User: An aspartate in a loop sits amid this site on a PqqD family protein from Nocardioides. How does the starting nanobody meet it?

Target: MSWETGVIQRQPGVVEAPFDEVLVVLNEDLDYLGLDEVGQRIWEILDEPRTLDAVVGTLLDEYDVERADCERDVTAFLDALAEHKLVARA

Starting nanobody: QVQLQESGGGLEQAGDSLRLSCAASGLGRSSTSRGWFRQAPGKEREFVAYISSYNGATYYTNSVKGRFTISRDNAKNTVYLQMNSLKPEDTAVYYCARQSPYLVFFGPDGYPYWGQGTQVTVSS

Here is the predicted structure of the unmutated complex.
């Protein structure tokens, strides 16, 4: 899925369950992913709809990573979230 | 293409230590987050440990906390599993796996890249 256009937003009805240092996010079908610390930060950023550039820009400000690497990793993460019906493009 | 190669397995006695290595090749230096899984004969693969490439945070299954330590050497694109106080229950094939970025799964379904495995055998 292309995330370069539109905004990224959480799907409605997602439940969050902390489990040690991992945050588990579940859709209404109980399909789920566990998020590490950076994944949790991206999920927090998506508390409001955001463009891909906005998400990447926030991470570049907070972490010492190269833009190209960050864009690739965020895109792969969003693909996983969308596959599990946790986010969508609007 | 990502290639993962485990090494360092062997035959040990209970109480001994062993260090496993997982070297990655074929990709640039973006995310090197890696996990270790193990599979005992007749059992499914189970999560052992994970290290995040972004902040170095580590996660362990309860049965190895305090005994195993995961670490990384970014210059060598290599992740290590230091296994201390080995028990016969640790006997398994140990697999290195690379997760999609920012995710931690405690089951194998979330890991698209796997090495070939290295055997660890612990006798009582």
């Amino acid at each position: 899925m292309s995330w370069e256009t539109g905004v990224i937003q959480r799907q409605p009805g997602v439940v969050e369950a902390p489990f040690d240092e991992v945050l588990v996010v579940l859709n209404e079908d109980l399909d789920y992913l566990g998020l590490d610390e950076v994944g949790q930060r991206i999920w927090e950023i998506l508390d409001e709809p955001r463009t891909l550039d906005a998400v990447v820009g926030t991470l570049l400000d907070e972490y010492d990573v190269e833009r190209a690497d960050c864009e690739r990793d965020v895109t792969a993460f969003l693909d996983a979230l969308a596959e599990h019906k946790l986010v969508a493009r609007a | 293409q990502v290639q993962l190669q485990e090494s360092g397995g062997g035959l040990e006695q209970a109480g001994d230590s062993l260090r496993l290595s997982c070297a990655a090749s074929g990709l640039g230096r973006s995310s090197t987050s890696r996990g270790w899984f193990r599979q005992a004969p007749g059992k499914e693969r189970e999560f052992v440990a994970y290290i995040s490439s972004y902040n170095g945070a580590t996660y362990y299954t309860n049965s190895v906390k305090g005994r195993f330590t995961i670490s990384r050497d970014n210059a060598k694109n290599t992740v290590y599993l230091q296994m201390n106080s080995l028990k016969p229950e640790d006997t398994a094939v140990y697999y290195c796996a690379r997760q999609s970025p920012y995710l931690v799964f405690f089951g194998p379904d979330g890991y698209p890249y796997w090495g070939q495995g290295t055997q660890v055998t612990v006798s009582s």

Model: Numbering each chain sequentially, that is the target's Asp36. The nanobody's Tyr50 hydrogen-bonds to it, and CDR3 pairs backbone to backbone with it and the target's Gly34. Around it lie hydrophobic patches and other acidic residues. All structures and binding changes here are computed, and none is confirmed by measurement.

User: In CDR2, Ser52 only grazes the target's Asp36. What does S52T do?

Model: It is predicted to be tolerated, with no gain, so the start remains the working design. Threonine also just brushes Asp36, while the binder's Tyr50 and Tyr59 lose their contacts with that residue.

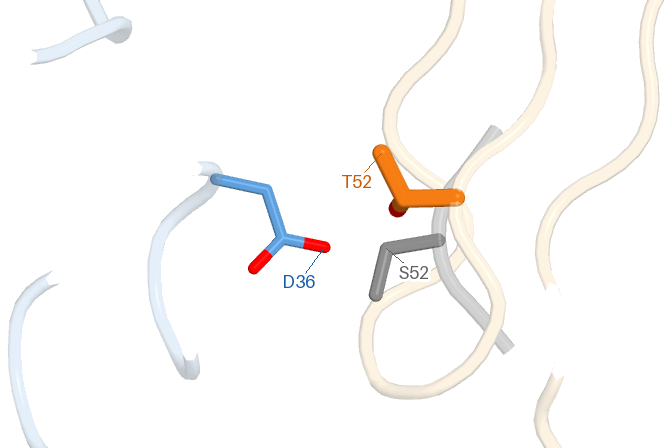
S52T beside the target's Asp36, with the old side chain gray, the new one orange and target residues blue. Dashes in these pictures mark polar contacts in a single prediction; a bond that most other predictions lack is treated as absent in the text.

User: What about S52A with L103G? Leu103, in CDR3, rests against the target's Leu33 and Phe77.

Model: This variant ranks worse and has no reliable pose. Glycine probably leaves that hydrophobic patch uncovered and loosens the loop, though the alanine may contribute.

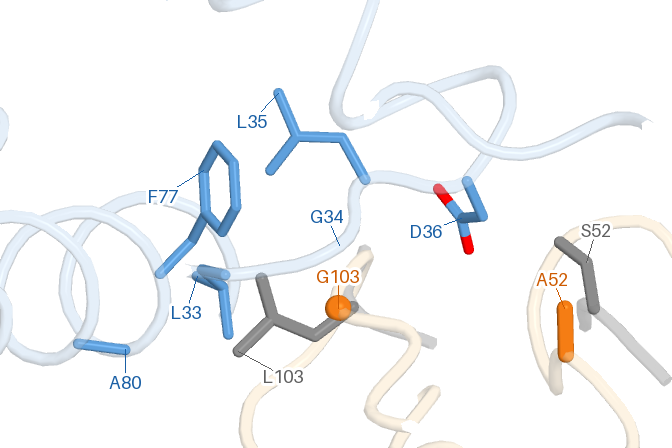
L103G and S52A with the target's Leu33, Asp36 and Phe77.

User: N55Y and Y59N are both in CDR2. Asn55 hydrogen-bonds to the target's Glu37, and Tyr59 lies on its Glu21, Val22 and Asp36.

Model: The pair is predicted to be harmless but brings no improvement. Tyr55 leans on Glu37 and makes a backbone hydrogen bond with it, while Asn59 hardly reaches the target's Asp20. The binder's Tyr50 loses its hydrogen bond, but Ser30, Ser52 and Ser53 gain bonds to the target's Asp73, Glu37 and Asp36, respectively. Gains and losses may cancel.

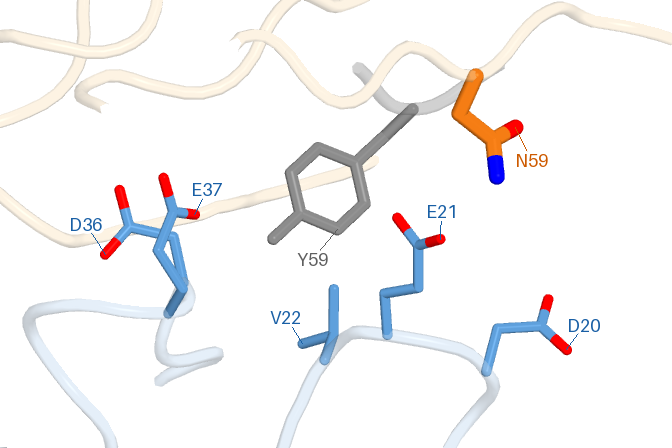
Y59N near the target's Asp20, Glu21, Val22 and Asp36.

User: And Y59N with S52D, replacing the serine beside the target's Asp36?

Model: That variant is a poorer predicted binder, and its placement is uncertain. Since Y59N is tolerated in other company, suspicion falls on the new carboxylate, which the target's Asp36 and Glu37 would likely repel.

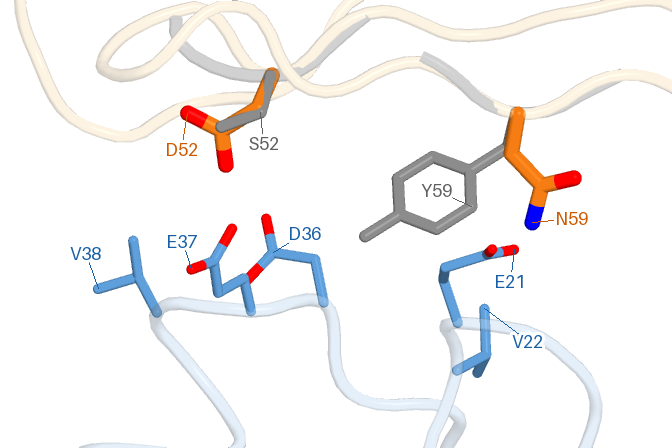
Y59N and S52D, laid onto the earlier pose, with the target's Val22, Asp36 and Glu37.

User: N55R comes with A57N. Asn55 has its hydrogen bond to the target's Glu37, which Ala57 scarcely touches.

Model: Together they are predicted to be advantageous, and both enter the working design. Arg55 forms a salt bridge with Glu37, lies against the target's Tyr63 and hydrogen-bonds to the backbone of its Glu62. Asn57 also hydrogen-bonds to Glu37. A long, positive side chain plausibly suits this acidic edge, but the credit cannot be divided.

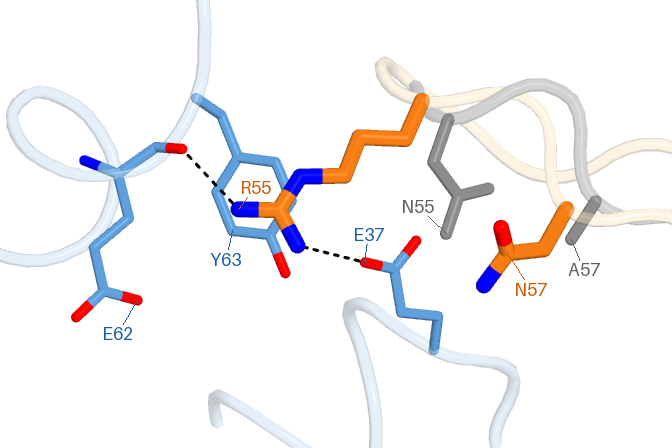
N55R and A57N with the target's Glu37, Glu62 and Tyr63.

User: In CDR1, Ser30 has no steady contact with the target. How does S30T fare?

Model: It ranks about level with the working design and is not kept. Threonine settles against the target's Asp69, apparently too small an addition to matter.

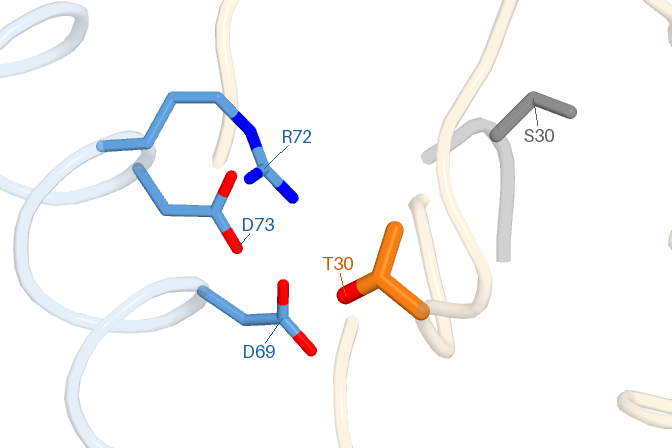
S30T, with the old binder laid onto the new pose, near the target's Asp69, Arg72 and Asp73.

User: Consider R29F with Y102S. Arg29 brushes the target's Asp69. Tyr102, in CDR3, pairs its backbone with the target's Asp36 and nestles among Val38, Gly39, Ile42, Asp73, Val74 and Phe77.

Model: The combination is predicted to be very damaging, and no dependable pose emerges. It removes both a large ring and a positive charge near an acidic helix, so the cause is unresolved.

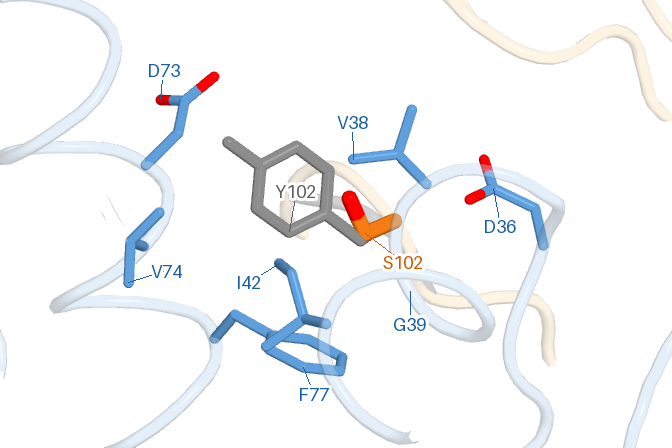
Y102S with the target's Asp36, Val38, Ile42 and Phe77.

User: What of P101M with V104M, in CDR3? Pro101 sits on the target's Asp73 and Ala76. Val104 contacts its Val22 and Asp36 and pairs backbones with Gly34.

Model: This variant underperforms badly in silico, with no trustworthy pose. Proline restricts the backbone and valine favors an extended strand, so flexible methionines may unsettle the loop's pairing with the target.

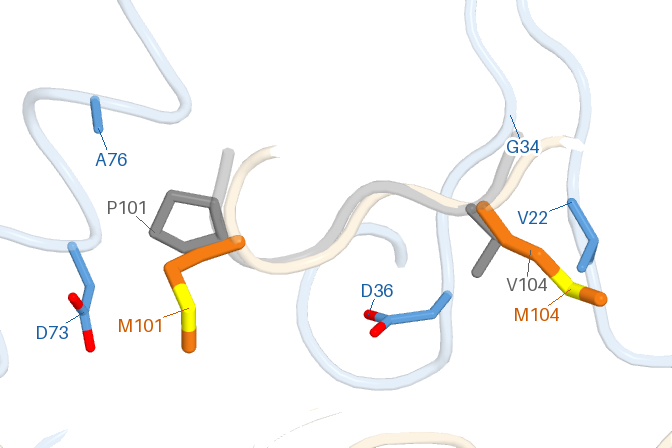
V104M and P101M with the target's Val22, Gly34, Asp36, Asp73 and Ala76.

User: In the working design, Ser52 now rests against the target's Asp36. What does S52T do here?

Model: Here it ranks far worse. Threonine keeps that contact, but the binder's Tyr50 loses its bond to Asp36, and Arg55 lets go of the target's Glu62 and Tyr63. The same replacement is neutral in the starting design, so its effect seems to depend on the surrounding residues.

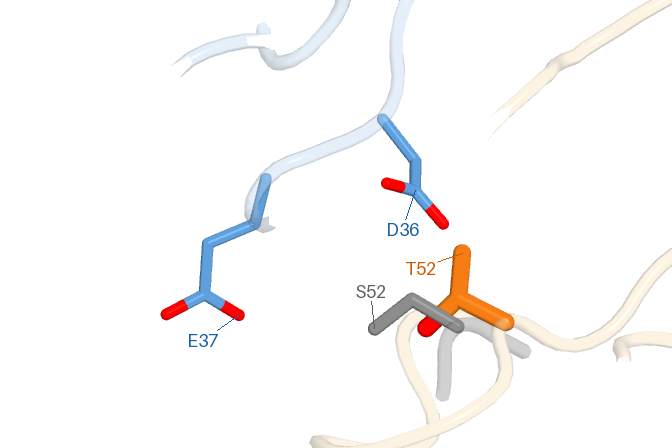
S52T with the target's Asp36 and Glu37.

User: And S52D with F106T? Ser52 lies on the target's Asp36, and CDR3's Phe106 covers its Phe19 and Val22.

Model: The pair is predicted to be harmful. Asp52 puts negative charge near the target's Asp36 and Glu37. Thr106 moves to the target's Leu33, which the binder's Phe105 leaves for Val22 and Val24. A new salt bridge from the binder's Lys65 to the target's Asp20 evidently does not compensate. Repulsion would fit both Asp52 variants, though losing the ring may also cost.

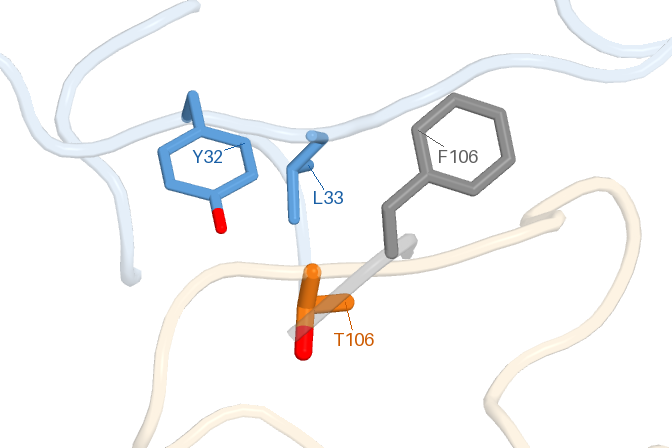
F106T, with the old binder laid onto the new pose, near the target's Tyr32 and Leu33.

User: Take Y54A with Y102G. CDR2's Tyr54 lies on the target's Val38, Tyr63 and Val65 and hydrogen-bonds to Asp73. Tyr102 fills the space between the target's Val38 and Phe77.

Model: This is a much poorer predicted binder. The pose shifts, Ala54 touches only the target's Glu37, and Gly102 keeps just the backbone bond to its Asp36. The binder's Arg55 loses its salt bridge and its hold on the target's Glu62 and Tyr63. Removing both rings may leave too little to fix the orientation.

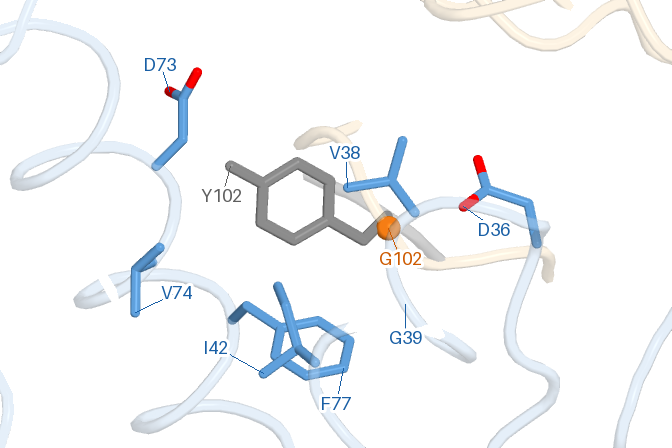
Y102G with the target's Asp36, Val38, Ile42 and Phe77.

User: What if Y102G comes with S52T, replacing that same Tyr102 and the serine against the target's Asp36?

Model: This variant outperforms the working design in silico and takes its place. Thr52 stays on Asp36, while Gly102 keeps the backbone pairing and adds another hydrogen bond from its backbone to Asp36. The binder's Tyr54 now also presses on the target's Asp73. Meanwhile the binder's Tyr50 and Asn57 lose their hydrogen bonds, and Pro101 leaves the target's Ala76.

Glycine may let the loop fit Asp36 more closely, provided Tyr54 remains. The contacts do not fully explain the gain, which belongs to the pair.

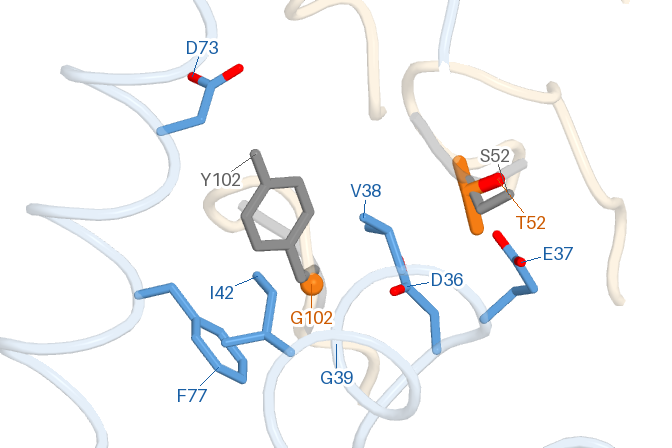
Y102G and S52T with the target's Asp36, Glu37, Val38 and Phe77.

User: How about G28H with G102Q? CDR1's Gly28 grazes the target's Asp69, and Gly102 has those backbone bonds to its Asp36.

Model: They are predicted to be severely damaging, leaving the pose undetermined. Either glycine may allow a backbone shape or close approach that its replacement hinders. Size alone is a doubtful explanation at 102, which also accommodates tyrosine.

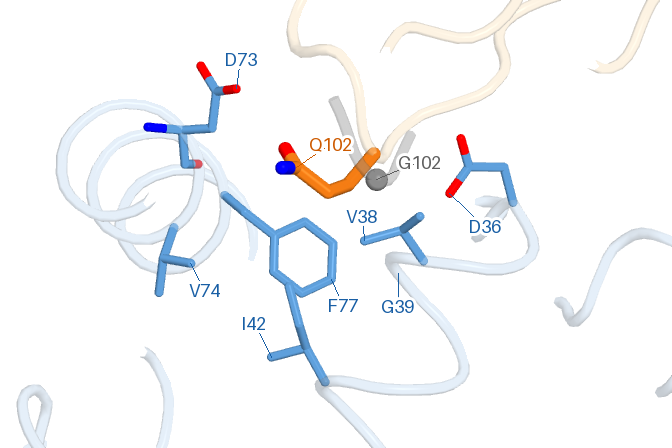
G102Q with the target's Asp36, Val38, Ile42 and Phe77.

User: Tyr54 contacts the target's Val38, Tyr63, Val65 and Asp73, hydrogen-bonding to the last. What does Y54K do?

Model: It ranks far worse, and the binder finds no convincing placement. This replacement stands alone, so the loss traces to position 54. Despite the nearby acids, lysine probably cannot stand in for a broad ring that covers hydrophobic surface and presents a hydroxyl.

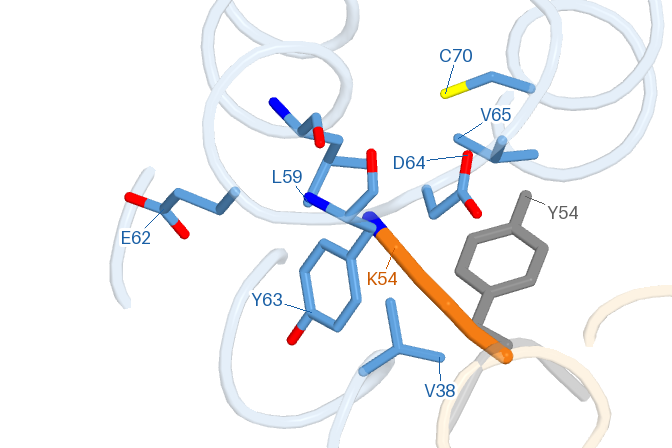
Y54K, laid onto the earlier pose, with the target's Val38, Tyr63 and Val65.

User: And Y54K with V104Y, replacing the valine that meets the target's Val22, Asp36 and Gly34?

Model: That variant also underperforms by a wide margin in silico. Tyr104 keeps valine's contacts, but the pose shifts and Lys54 merely skims the target's Glu21. The binder's Leu27 moves onto the target's Val38, Tyr63 and Asp73, while its Thr52, Arg55 and Tyr59 lose contacts. Losing Tyr54 could account for this, so V104Y is hard to judge.

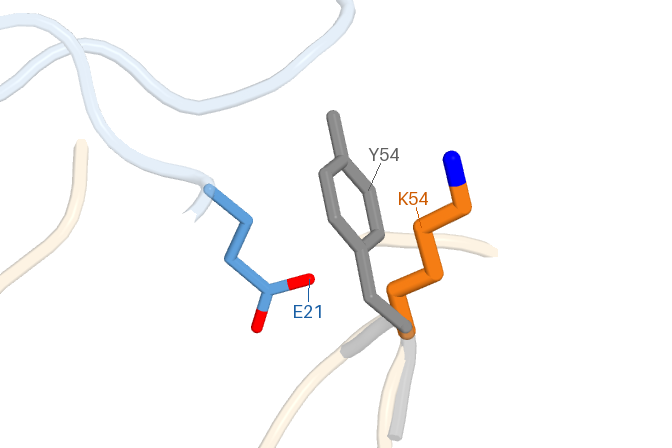
Y54K, with the old binder laid onto the new pose, near the target's Glu21.

User: In CDR3, Ser100 makes only glancing contact with the target's Ala76. What does S100L do?

Model: It is predicted to be helpful and joins the working design. Leucine rests against Ala76, probably covering a nonpolar spot on the helix that serine is too short and polar to use.

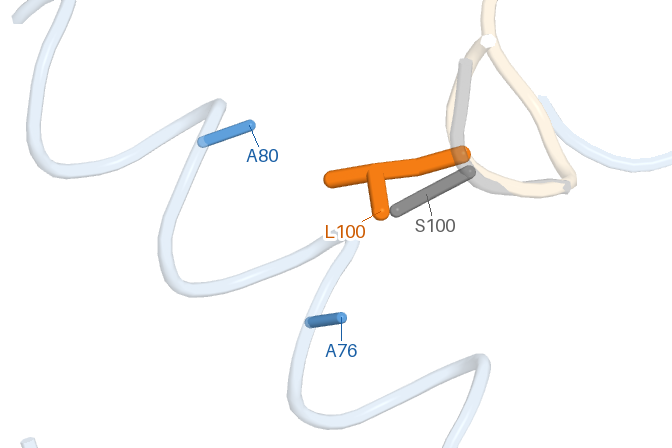
S100L with the target's Ala76 and Ala80.

User: Which design comes out best overall?

Model: The one carrying S52T, N55R, A57N, S100L and Y102G. It is a far better predicted binder than the start, with a confidently modelled interface.

Final sequence: QVQLQESGGGLEQAGDSLRLSCAASGLGRSSTSRGWFRQAPGKEREFVAYITSYRGNTYYTNSVKGRFTISRDNAKNTVYLQMNSLKPEDTAVYYCARQLPGLVFFGPDGYPYWGQGTQVTVSS

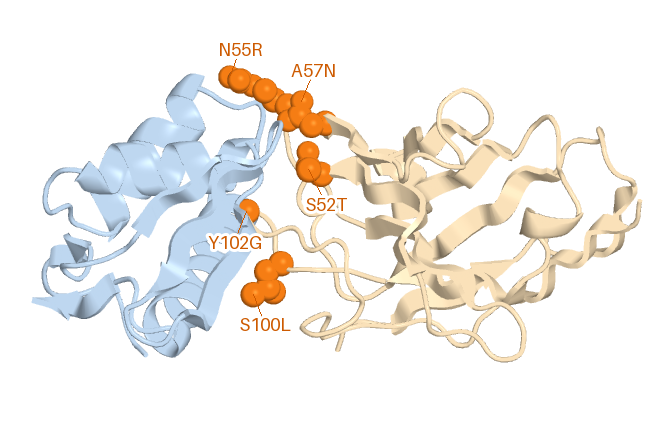
The final complex, with the target pale blue, the binder pale orange and side chains that differ from the start as orange spheres.

User: So what does this target want from a binder?

Model: The predictions favor a CDR3 whose backbone at 102 and 104 pairs with the target's Asp36 and Gly34, with nonpolar side chains around it. The binder's Leu100 covers Ala76, Pro101 meets Asp73, Leu103 and Phe105 lie on the Leu33 patch, and Val104 and Phe106 cover Val22. Of these, only Leu100 is tested alone.

In CDR2, the clearest preference is for tyrosine at 54, spanning the target's Val38, Tyr63 and Val65 and bonding to Asp73. Arginine at 55, alongside asparagine at 57, suits the target's Glu37. Position 52 appears to need a small, uncharged residue, with threonine favored only when accompanied by Gly102.

The predictions argue against replacing the binder's Tyr54 and, less directly, against negative charge at 52, stripping Leu103, or methionines at both 101 and 104. They also favor judging replacements in context, since S52T is neutral, damaging or part of an improvement depending on the rest of the binder.